# Changing an antibody Fv against a DUF190 domain-containing protein

The target, a DUF190 domain-containing protein (residues unprefixed): MEVTVFLAVREDKGNEMIERLLKSGLASFAYLIHNVRAFHRGREEEGRSIMIFETDWILLGKCLTEVKKISKEVNILAILETRGIRFLRDTFGMR

The starting Fv (heavy chain H: and light chain L:, each numbered sequentially): VH: QVQLQESGPGLVAPSQSLSITCTVSGFSLTSFGVNWVRQPPGKGLEWLGMILLNGETYYNSALKSRLSISKDNSKSQVFLKMNSLHTDDTARYYCARVDQTLMDYWGQGTTVTVSS VL: DIVLTQSPASLSASVGETVTITCRASGNVYTVFAWYQQKQGKSPQLLVYYDDQLADGVPSRFSGSGSGTQYSLKINSLQPDDFGSYYCQHYYNGKFTFGGGTKLEIK

A model of the two together, with the target as the first chain:
């Protein structure tokens, strides 16, 4: 089961995190979005990037462990099943 | 309390089919996967296959042609079917819960003997 | 498919000794590696996951390590309760693979 993961990470660590996940084969692809404005409880947080990657549901915990070895400043924004085909078929009658 | 319990036929003749039911409690089959693993007497563990939370199935390549795994989420049951049994299929059969910590909870297993 | 070669197949040791069990994968793998303990007549129990993380309730005298194709389980200061069988396990691309097992016996 493939999942898509959205993380908020340190901007200065994002490239290293992406390299770790892709070179190890833990992720099939990744995006890194720089220059984001991040706000938490009305305060702006500086130096954040959004990291988006796809992985196997079983490998997800390993992915997060490897990312956190590089920096503990990791916020999980979303974890989604990449292919909602089964849900769409059930809801919209698609086969 | 997470629990898994296997229920199988005990004794089966060669060339027949094996059906085992794994009944689970303390978790939902829509949130966790289930692995099937067997252990022949005095031997090691052999992975048979799994069914994931979304219903996707994966099988041991050597056994794929003989295996079928299905589930009923509403009954909290996972089913293993193996066709064309041989005496080498004599083993203890386990089901185990799968998540990101791999196989964290195992059933007690059920012994299946394939003999004339 | 990935083949796991686990060694030694059997090992005798005394209480208080330190032992190491090794597991080698047949190919370069995208790793989630685990170790299971099985006491005689019992179901397997998860010991180590994600290569080096201890499962809940596992004593710190157990440790997992390794990368790429080679992994080890180390048991420091063996206790009577540690004797039994140990299995390495690898996950890759929808498939689980077990090593052949190591029987750890009291000397």
């Amino acid at each position: 089961m493939e999942v898509t993961v959205f993380l908020a990470v340190r901007e200065d660590k994002g490239n290293e995190m992406i390299e770790r996940l892709l070179k190890s084969g833990l992720a099939s692809f990744a995006y890194l979005i720089h220059n984001v404005r991040a706000f938490h409880r009305g305060r702006e947080e500086e130096g954040r990037s959004i990291m988006i990657f796809e992985t196997d549901w079983i490998l997800l915990g390993k992915c997060l462990t490897e990312v956190k070895k590089i920096s503990k400043e990791v916020n999980i924004l979303a974890i989604l099943e990449t292919r909602g085909i089964r849900f769409l078929r059930d809801t919209f009658g698609m086969r | 309390q997470v629990q898994l319990q296997e229920s199988g036929p005990g004794l089966v003749a060669p060339s027949q089919s094996l059906s085992i039911t794994c009944t689970v409690s303390g978790f939902s089959l829509t949130s966790f996967g289930v692995n099937w693993v067997r252990q022949p007497p005095g031997k090691g563990l052999e992975w048979l296959g799994m069914i994931l939370l979304n219903g996707e199935t994966y099988y041991n390549s050597a056994l794929k042609s003989r295996l079928s795994i299905s589930k009923d989420n509403s009954k909290s049951q996972v089913f293993l079917k193996m066709n064309s049994l041989h005496t080498d299929d004599t083993a203890r059969y386990y089901c185990a819960r799968v998540d990101q910590t791999l196989m964290d909870y195992w059933g007690q297993g059920t012994t299946v003997t394939v003999s004339s | 498919d990935i083949v796991l070669t686990q060694s030694p197949a059997s090992l005798s040791a005394s209480v208080g000794e330190t032992v190491t069990i090794t597991c080698r994968a047949s190919g370069n793998v995208y790793t989630v590696f685990a170790w299971y303990q099985q006491k005689q007549g019992k179901s397997p129990q998860l010991l180590v996951y994600y290569d080096d993380q201890l499962a809940d309730g596992v004593p710190s005298r157990f440790s997992g390590s390794g990368s790429g194709t080679q992994y080890s389980l180390k048991i420091n200061s063996l206790q009577p309760d540690d004797f039994g069988s140990y299995y390495c396990q690898h996950y890759y691309n929808g498939k689980f693979t077990f090593g052949g097992g190591t029987k750890l016996e009291i000397k």

Every structure and binding outcome here was predicted by modelling, not measured.

## H:p.Leu52Asn + H:p.Leu53Val + L:p.Tyr50Met

Both CDR-H2 leucines lay against the target's Met1, H:Leu53 also touched Trp57, and L:Tyr50 covered Gly61 and Lys62. Judged against the starting Fv, the first working design, these changes conferred greatly diminished predicted binding. The candidate could not be placed reliably, but losing nonpolar surface at two patches may have been costly.

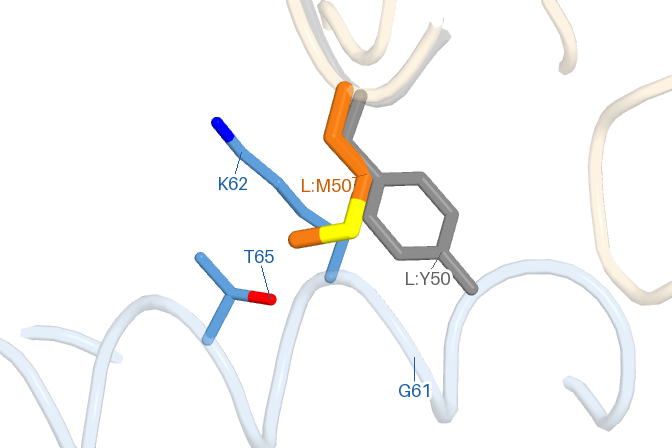
L:p.Tyr50Met overlaid on the earlier pose, with the old side chain gray, the new one orange, and target Gly61, Lys62 and Thr65 blue. Each close-up shows one of several predicted models, with close polar atoms joined by dashes; some don't hold up in repeat predictions, and the text doesn't count them.

## H:p.Glu56Phe + L:p.Gly94Met

H:Glu56 hydrogen-bonded to the Met1 backbone, and L:Gly94 in CDR-L3 grazed Asp56. Once both were replaced, the Fv became a far weaker binder in the prediction. Its new contacts were uncertain, although a phenylalanine side chain could not have kept that hydrogen bond.

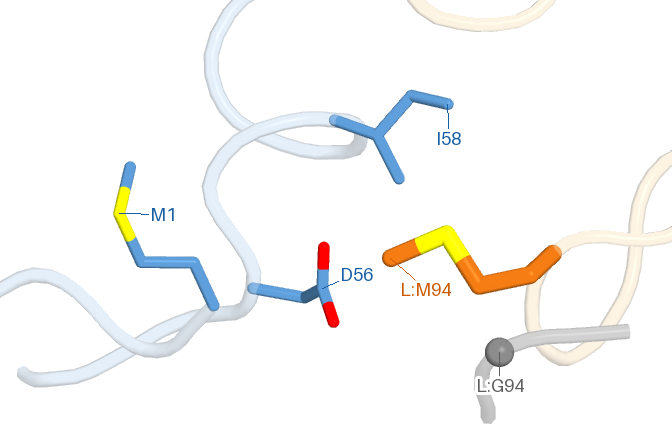
L:p.Gly94Met with target Met1, Asp56 and Ile58.

## H:p.Val98Met + L:p.Thr31Met + L:p.Val32Tyr

H:Val98 in CDR-H3 rested on Ile58. In CDR-L1, L:Thr31 brushed Lys62 and L:Val32 sat against Leu59 and Lys62. With these changes, the target was expected to be held much more weakly. No dependable pose emerged; three larger side chains may have crowded the target's helix.

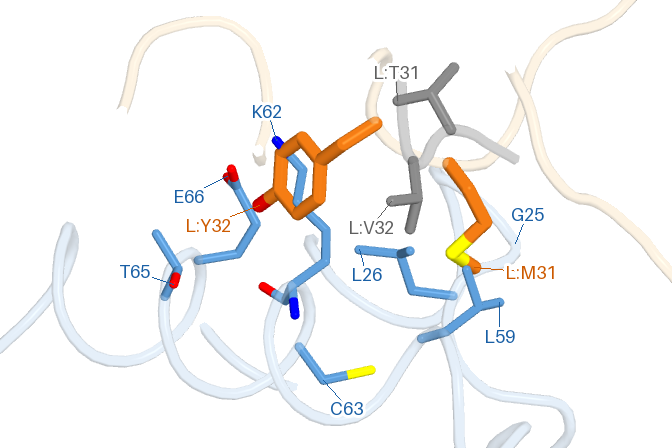
L:p.Val32Tyr + L:p.Thr31Met overlaid on the earlier pose, near target Leu26, Leu59 and Lys62.

## L:p.Asp51Gly + L:p.Tyr91Leu

L:Asp51 formed a salt bridge with Lys62, while L:Tyr91 hydrogen-bonded to Asp56 and contacted Asp56, Ile58 and Leu59. If these changes were made, the model indicated, binding would be severely compromised. The geometry was unresolved, but neither glycine nor leucine could supply the original polar interactions.

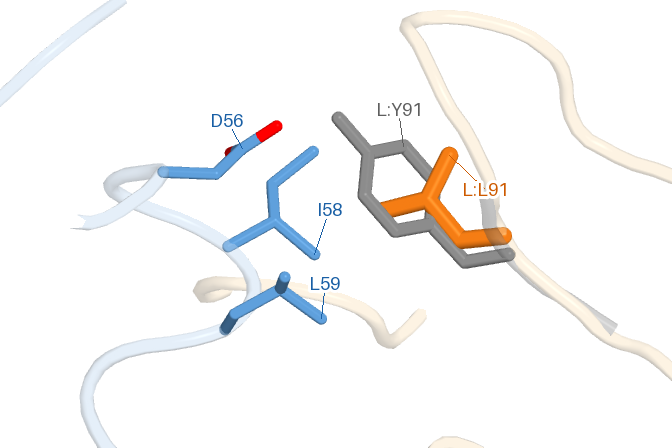
L:p.Tyr91Leu overlaid on the earlier pose, near target Asp56, Ile58 and Leu59.

## H:p.Leu53Tyr + L:p.Thr31Val

H:Leu53 touched Met1 and Trp57, and L:Thr31 just reached Lys62. Against the working design, this pair gave sharply reduced predicted binding. Without a trustworthy pose, neither the hydroxyl added by tyrosine nor the one removed from threonine could be blamed.

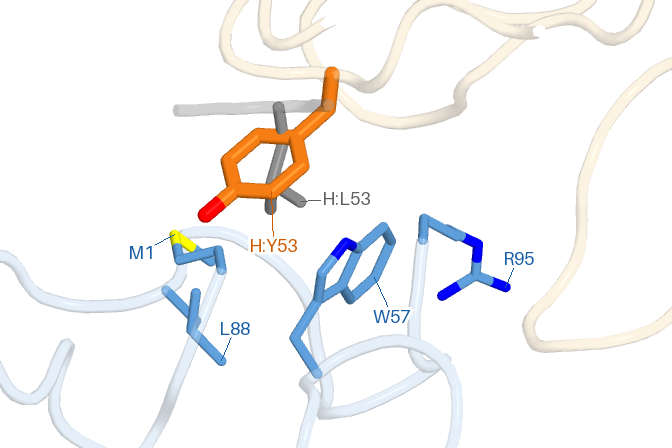
H:p.Leu53Tyr with target Met1, Trp57, Leu88 and Arg95.

## H:p.Phe32Trp + L:p.Tyr30Trp

H:Phe32 in CDR-H1 skimmed Trp57, and L:Tyr30 lay over Ser24 and Gly25. With two tryptophans introduced, the Fv became a weaker predicted binder. Their placement was uncertain; the broader rings perhaps fitted poorly.

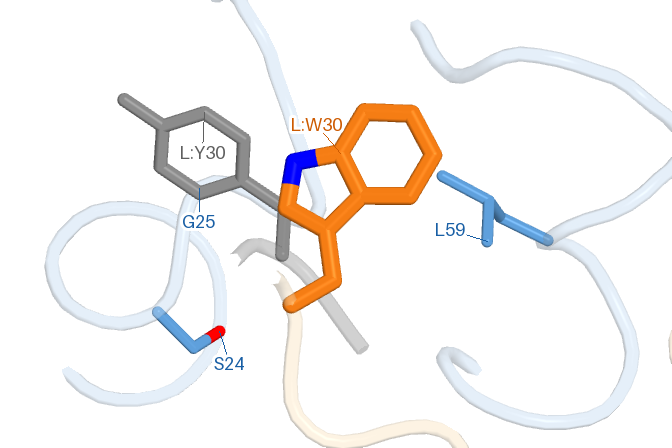
L:p.Tyr30Trp with target Ser24, Gly25 and Leu59.

## H:p.Leu102Phe + L:p.Tyr50Thr + L:p.Tyr91Asp

H:Leu102 grazed Ile58, L:Tyr50 covered Gly61 and Lys62, and L:Tyr91 engaged Asp56, Ile58 and Leu59. This candidate was predicted to hold the target far more weakly. It gave no reliable structure, but losing two tyrosine rings and putting a negative charge near Asp56 were plausible causes.

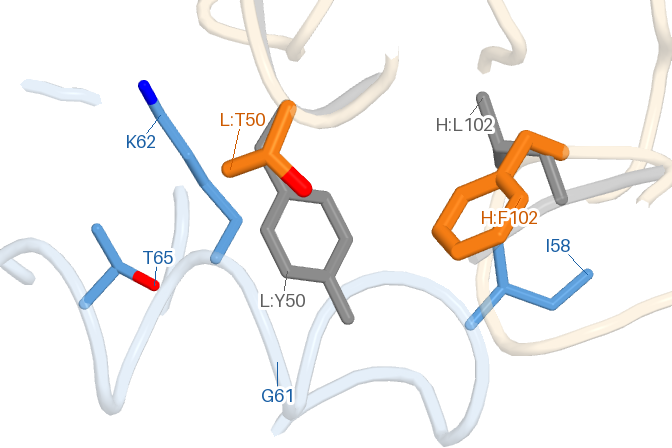
L:p.Tyr50Thr + H:p.Leu102Phe overlaid on the earlier pose, near target Ile58, Gly61 and Lys62.

## L:p.Val32Tyr + L:p.Phe96Trp

L:Val32 fitted against Leu59 and Lys62, and L:Phe96 in CDR-L3 against Ile58. If both were enlarged, modelled binding would be badly compromised. New contacts could not be assigned. A second loss involving L:Tyr32 suggested limited room there, though that change was never tested alone.

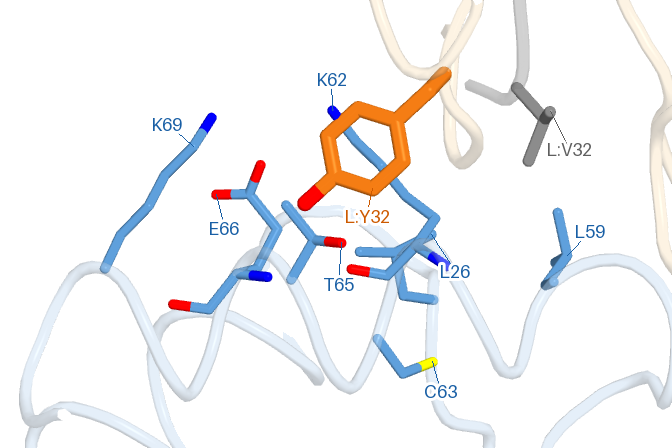
L:p.Val32Tyr overlaid on the earlier pose, near target Leu59, Lys62 and Glu66.

## H:p.Phe32Glu + L:p.Thr31Ala

H:Phe32 and L:Thr31 made only glancing contact, with Trp57 and Lys62 respectively. Relative to the working design, replacing them greatly diminished computed binding. The pose was doubtful, and such light contacts did not explain so large a loss.

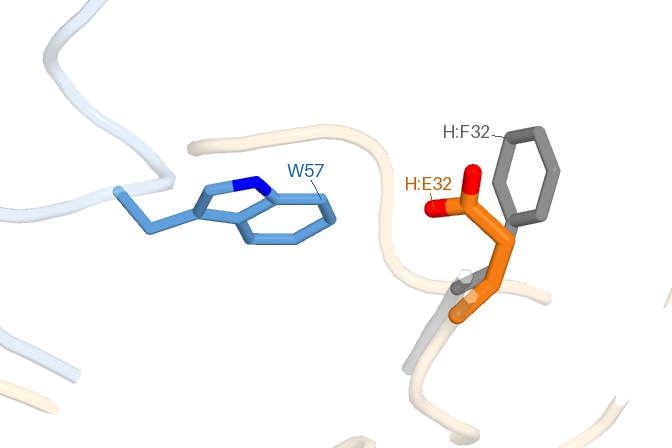
H:p.Phe32Glu overlaid on the earlier pose, near target Trp57.

## H:p.Ser31Lys + L:p.Asp52Gly

H:Ser31 brushed Trp57, and L:Asp52 in CDR-L2 paired with Lys69. Once changed, the Fv became a much weaker binder in the model. No clear arrangement emerged, but glycine's inability to form the salt bridge probably contributed.

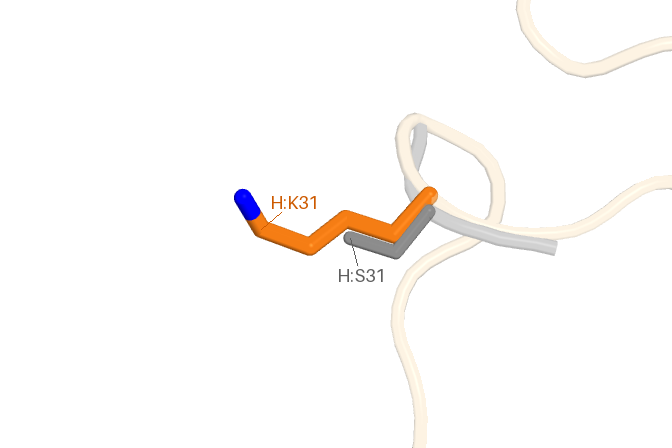
H:p.Ser31Lys overlaid on the earlier pose, with no target residue near enough to draw.

## H:p.Leu53Ile + L:p.Tyr50Asp

H:Leu53 contacted Met1 and Trp57, and L:Tyr50 lay on Gly61 and Lys62. With this pair, the expected hold on the target was far weaker. The complex was poorly defined. Glycine leaves a flat spot on a helix, which aspartate would presumably cover less well than a ring.

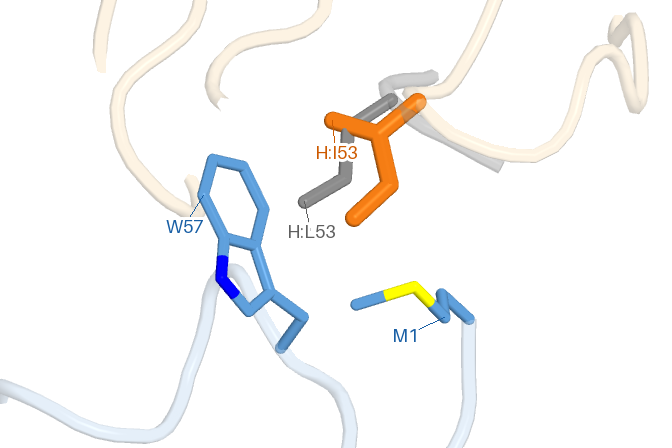
H:p.Leu53Ile overlaid on the earlier pose, near target Met1 and Trp57.

## H:p.Gly33Glu + L:p.Tyr91Trp

H:Gly33 just reached Trp57, while L:Tyr91 bonded to Asp56 and leaned on Ile58 and Leu59. Making both changes would, by prediction, severely compromise binding. No pose was convincing; added bulk or the missing tyrosine hydroxyl might have been responsible.

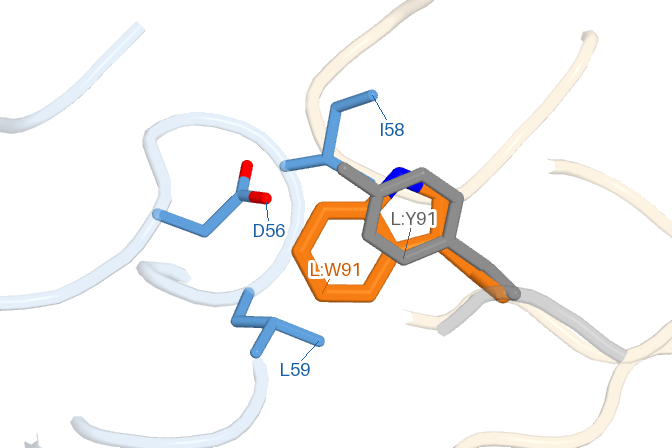
L:p.Tyr91Trp overlaid on the earlier pose, near target Asp56, Ile58 and Leu59.

## H:p.Phe32Tyr + L:p.Tyr50Glu

H:Phe32 lightly touched Trp57, and L:Tyr50 covered Gly61 and Lys62. Compared with the working design, still the starting Fv, this candidate showed greatly diminished predicted binding. Its contacts were unresolved. Every replacement of L:Tyr50 had accompanied a large loss, suggesting that its ring mattered more than a charge complementary to Lys62.

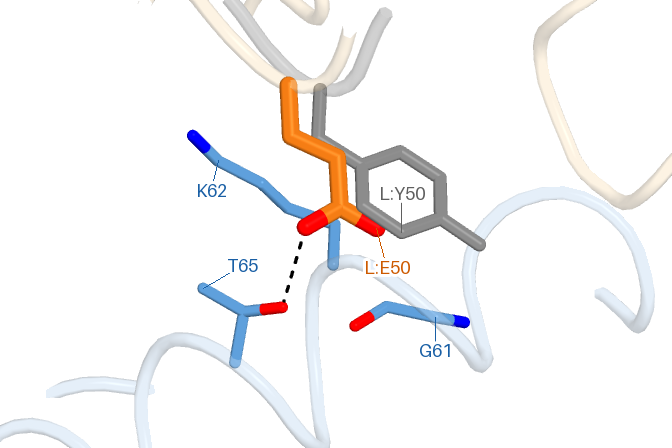
L:p.Tyr50Glu with target Gly61, Lys62 and Thr65.

## H:p.Leu53Phe + H:p.Asn54Pro

H:Leu53 lay against Met1 and Trp57, while H:Asn54 touched Met1 and hydrogen-bonded to Glu81. Once the pair was introduced, the Fv became a tighter predicted binder and the new working design.

H:Phe53 rested on Trp57 and Thr91, whereas H:Pro54 made no lasting contact. H:Met50 and L:Phe96 lost their packing against Ile58, as did H:Gln100 against Trp57. Aromatic contact with Trp57 may have outweighed these losses, though proline could also have reshaped the loop.

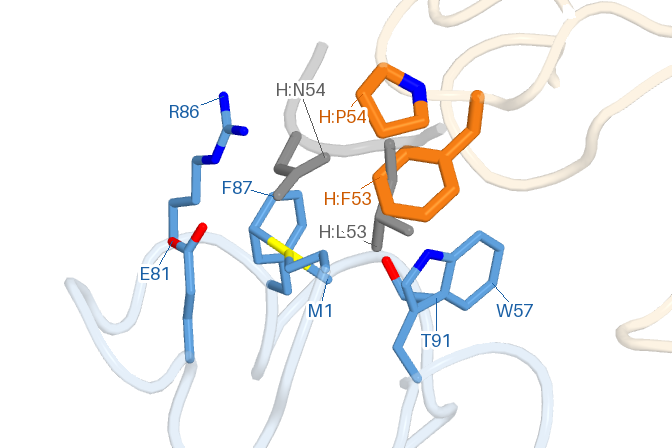
H:p.Leu53Phe + H:p.Asn54Pro with target Met1, Trp57, Glu81 and Thr91.

## H:p.Pro54Asn + H:p.Leu102Lys + L:p.Lys95Gln

None of H:Pro54, H:Leu102 in CDR-H3 or L:Lys95 in CDR-L3 touched the target consistently. With these changes, the target was predicted to be held more tightly, and all three were carried forward.

The restored H:Asn54 grazed Met1, while H:Lys102 and L:Gln95 found no stable partner. H:Phe53 gained contact with Met1, H:Met50 and L:Phe96 returned to Ile58, and H:Leu52 lost a contact with Trp57. The benefit therefore seemed indirect, perhaps from loops settling differently.

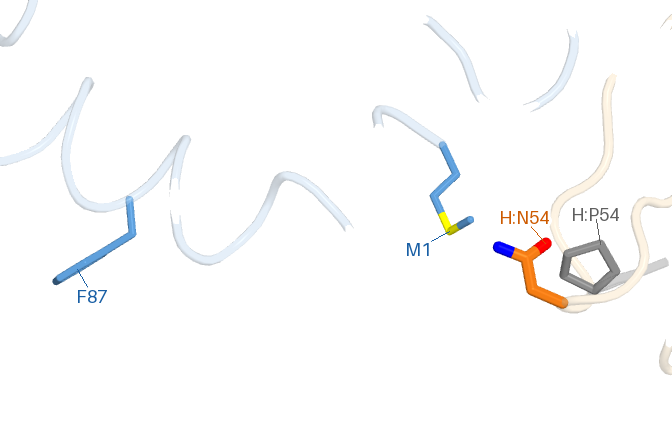
H:p.Pro54Asn with target Met1 and Phe87.

## H:p.Val98Gln + L:p.Phe33Met

In the working design, neither H:Val98 nor L:Phe33 in CDR-L1 kept regular contact with the target. If both were changed, the model indicated, binding would be improved, so this candidate became the working design.

H:Gln98 only brushed Ile58, and L:Met33 made no persistent contact. However, L:Thr31 gained a backbone-to-backbone hydrogen bond with Ser24, and L:Tyr91 recovered its hydrogen bond and packing with Asp56, while L:Phe96 left Ile58. The changes may have repositioned neighboring residues that did touch the target.

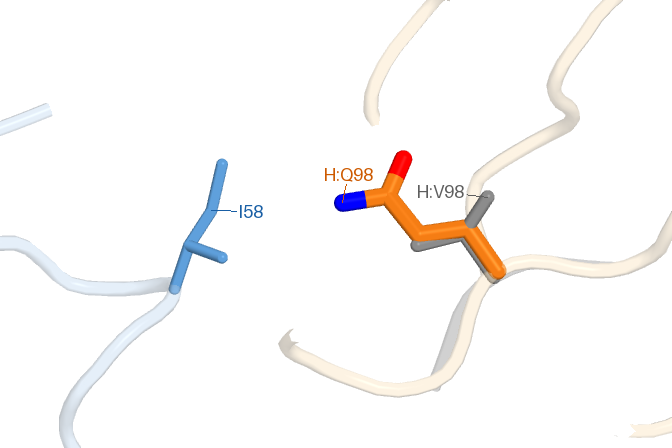
H:p.Val98Gln with target Ile58.

## H:p.Asn54Leu + L:p.Asp52Glu

H:Asn54 skimmed Met1, and L:Asp52 formed a salt bridge with Lys69. Judged against the working design, the pair conferred diminished predicted binding and was not kept.

H:Leu54 packed against Met1, and L:Glu52 preserved the bridge. H:Tyr58 and L:Tyr50 gained hydrogen bonds to the backbones of Met1 and Lys62, respectively. Yet L:Thr31 lost its bond and packing with Ser24, and L:Gln53 left Thr65. The longer acid may have displaced the light chain, although its effect was not isolated.

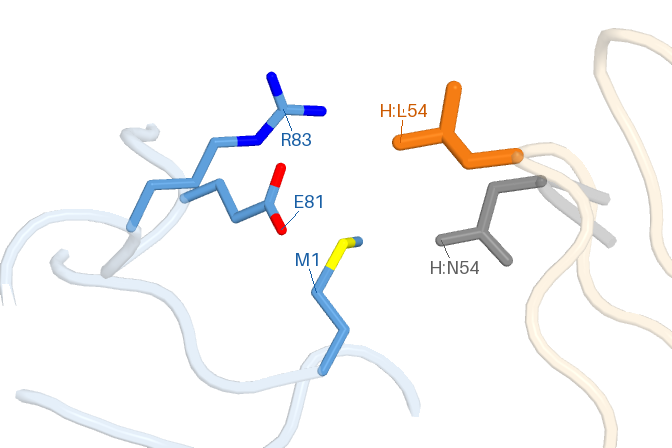
H:p.Asn54Leu with target Met1, Glu81 and Arg83.

## H:p.Leu53Phe + H:p.Val98Gln + H:p.Leu102Lys + L:p.Phe33Met + L:p.Lys95Gln

The best design carried these five changes and was predicted to bind far better than the start, with moderate confidence in its interface.

Final sequence: VH: QVQLQESGPGLVAPSQSLSITCTVSGFSLTSFGVNWVRQPPGKGLEWLGMILFNGETYYNSALKSRLSISKDNSKSQVFLKMNSLHTDDTARYYCARQDQTKMDYWGQGTTVTVSS VL: DIVLTQSPASLSASVGETVTITCRASGNVYTVMAWYQQKQGKSPQLLVYYDDQLADGVPSRFSGSGSGTQYSLKINSLQPDDFGSYYCQHYYNGQFTFGGGTKLEIK

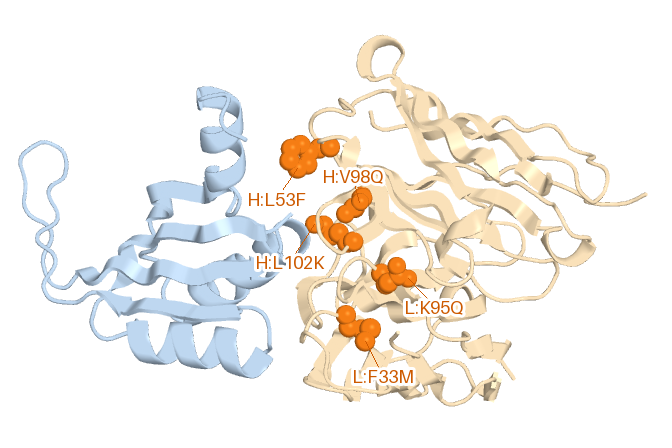
The final complex, with the target pale blue, the binder pale orange and the changed side chains as orange spheres.

## What the predictions favored

The predictions favored nonpolar cover for the target helix beginning at Trp57. H:Phe53 met Trp57 and Met1, while H:Met50, H:Leu52, H:Gln100 and H:Thr101 gathered around Ile58. L:Tyr30 and the compact L:Val32 covered Leu59, and the L:Tyr50 ring spanned Gly61, Lys62 and Thr65.

Polar anchors completed the modelled interface. L:Tyr91 bonded to Asp56 while contacting Ile58 and Leu59, H:Gln100 bonded to the helix backbone, and the L:Thr31 backbone held Ser24. The short acids L:Asp51 and L:Asp52 paired with Lys62 and Lys69.

The predictions disfavored replacing L:Tyr50 or L:Tyr91, putting a large ring at L:Val32, or removing either acid. Because changes always came in groups, each preference remained an inference.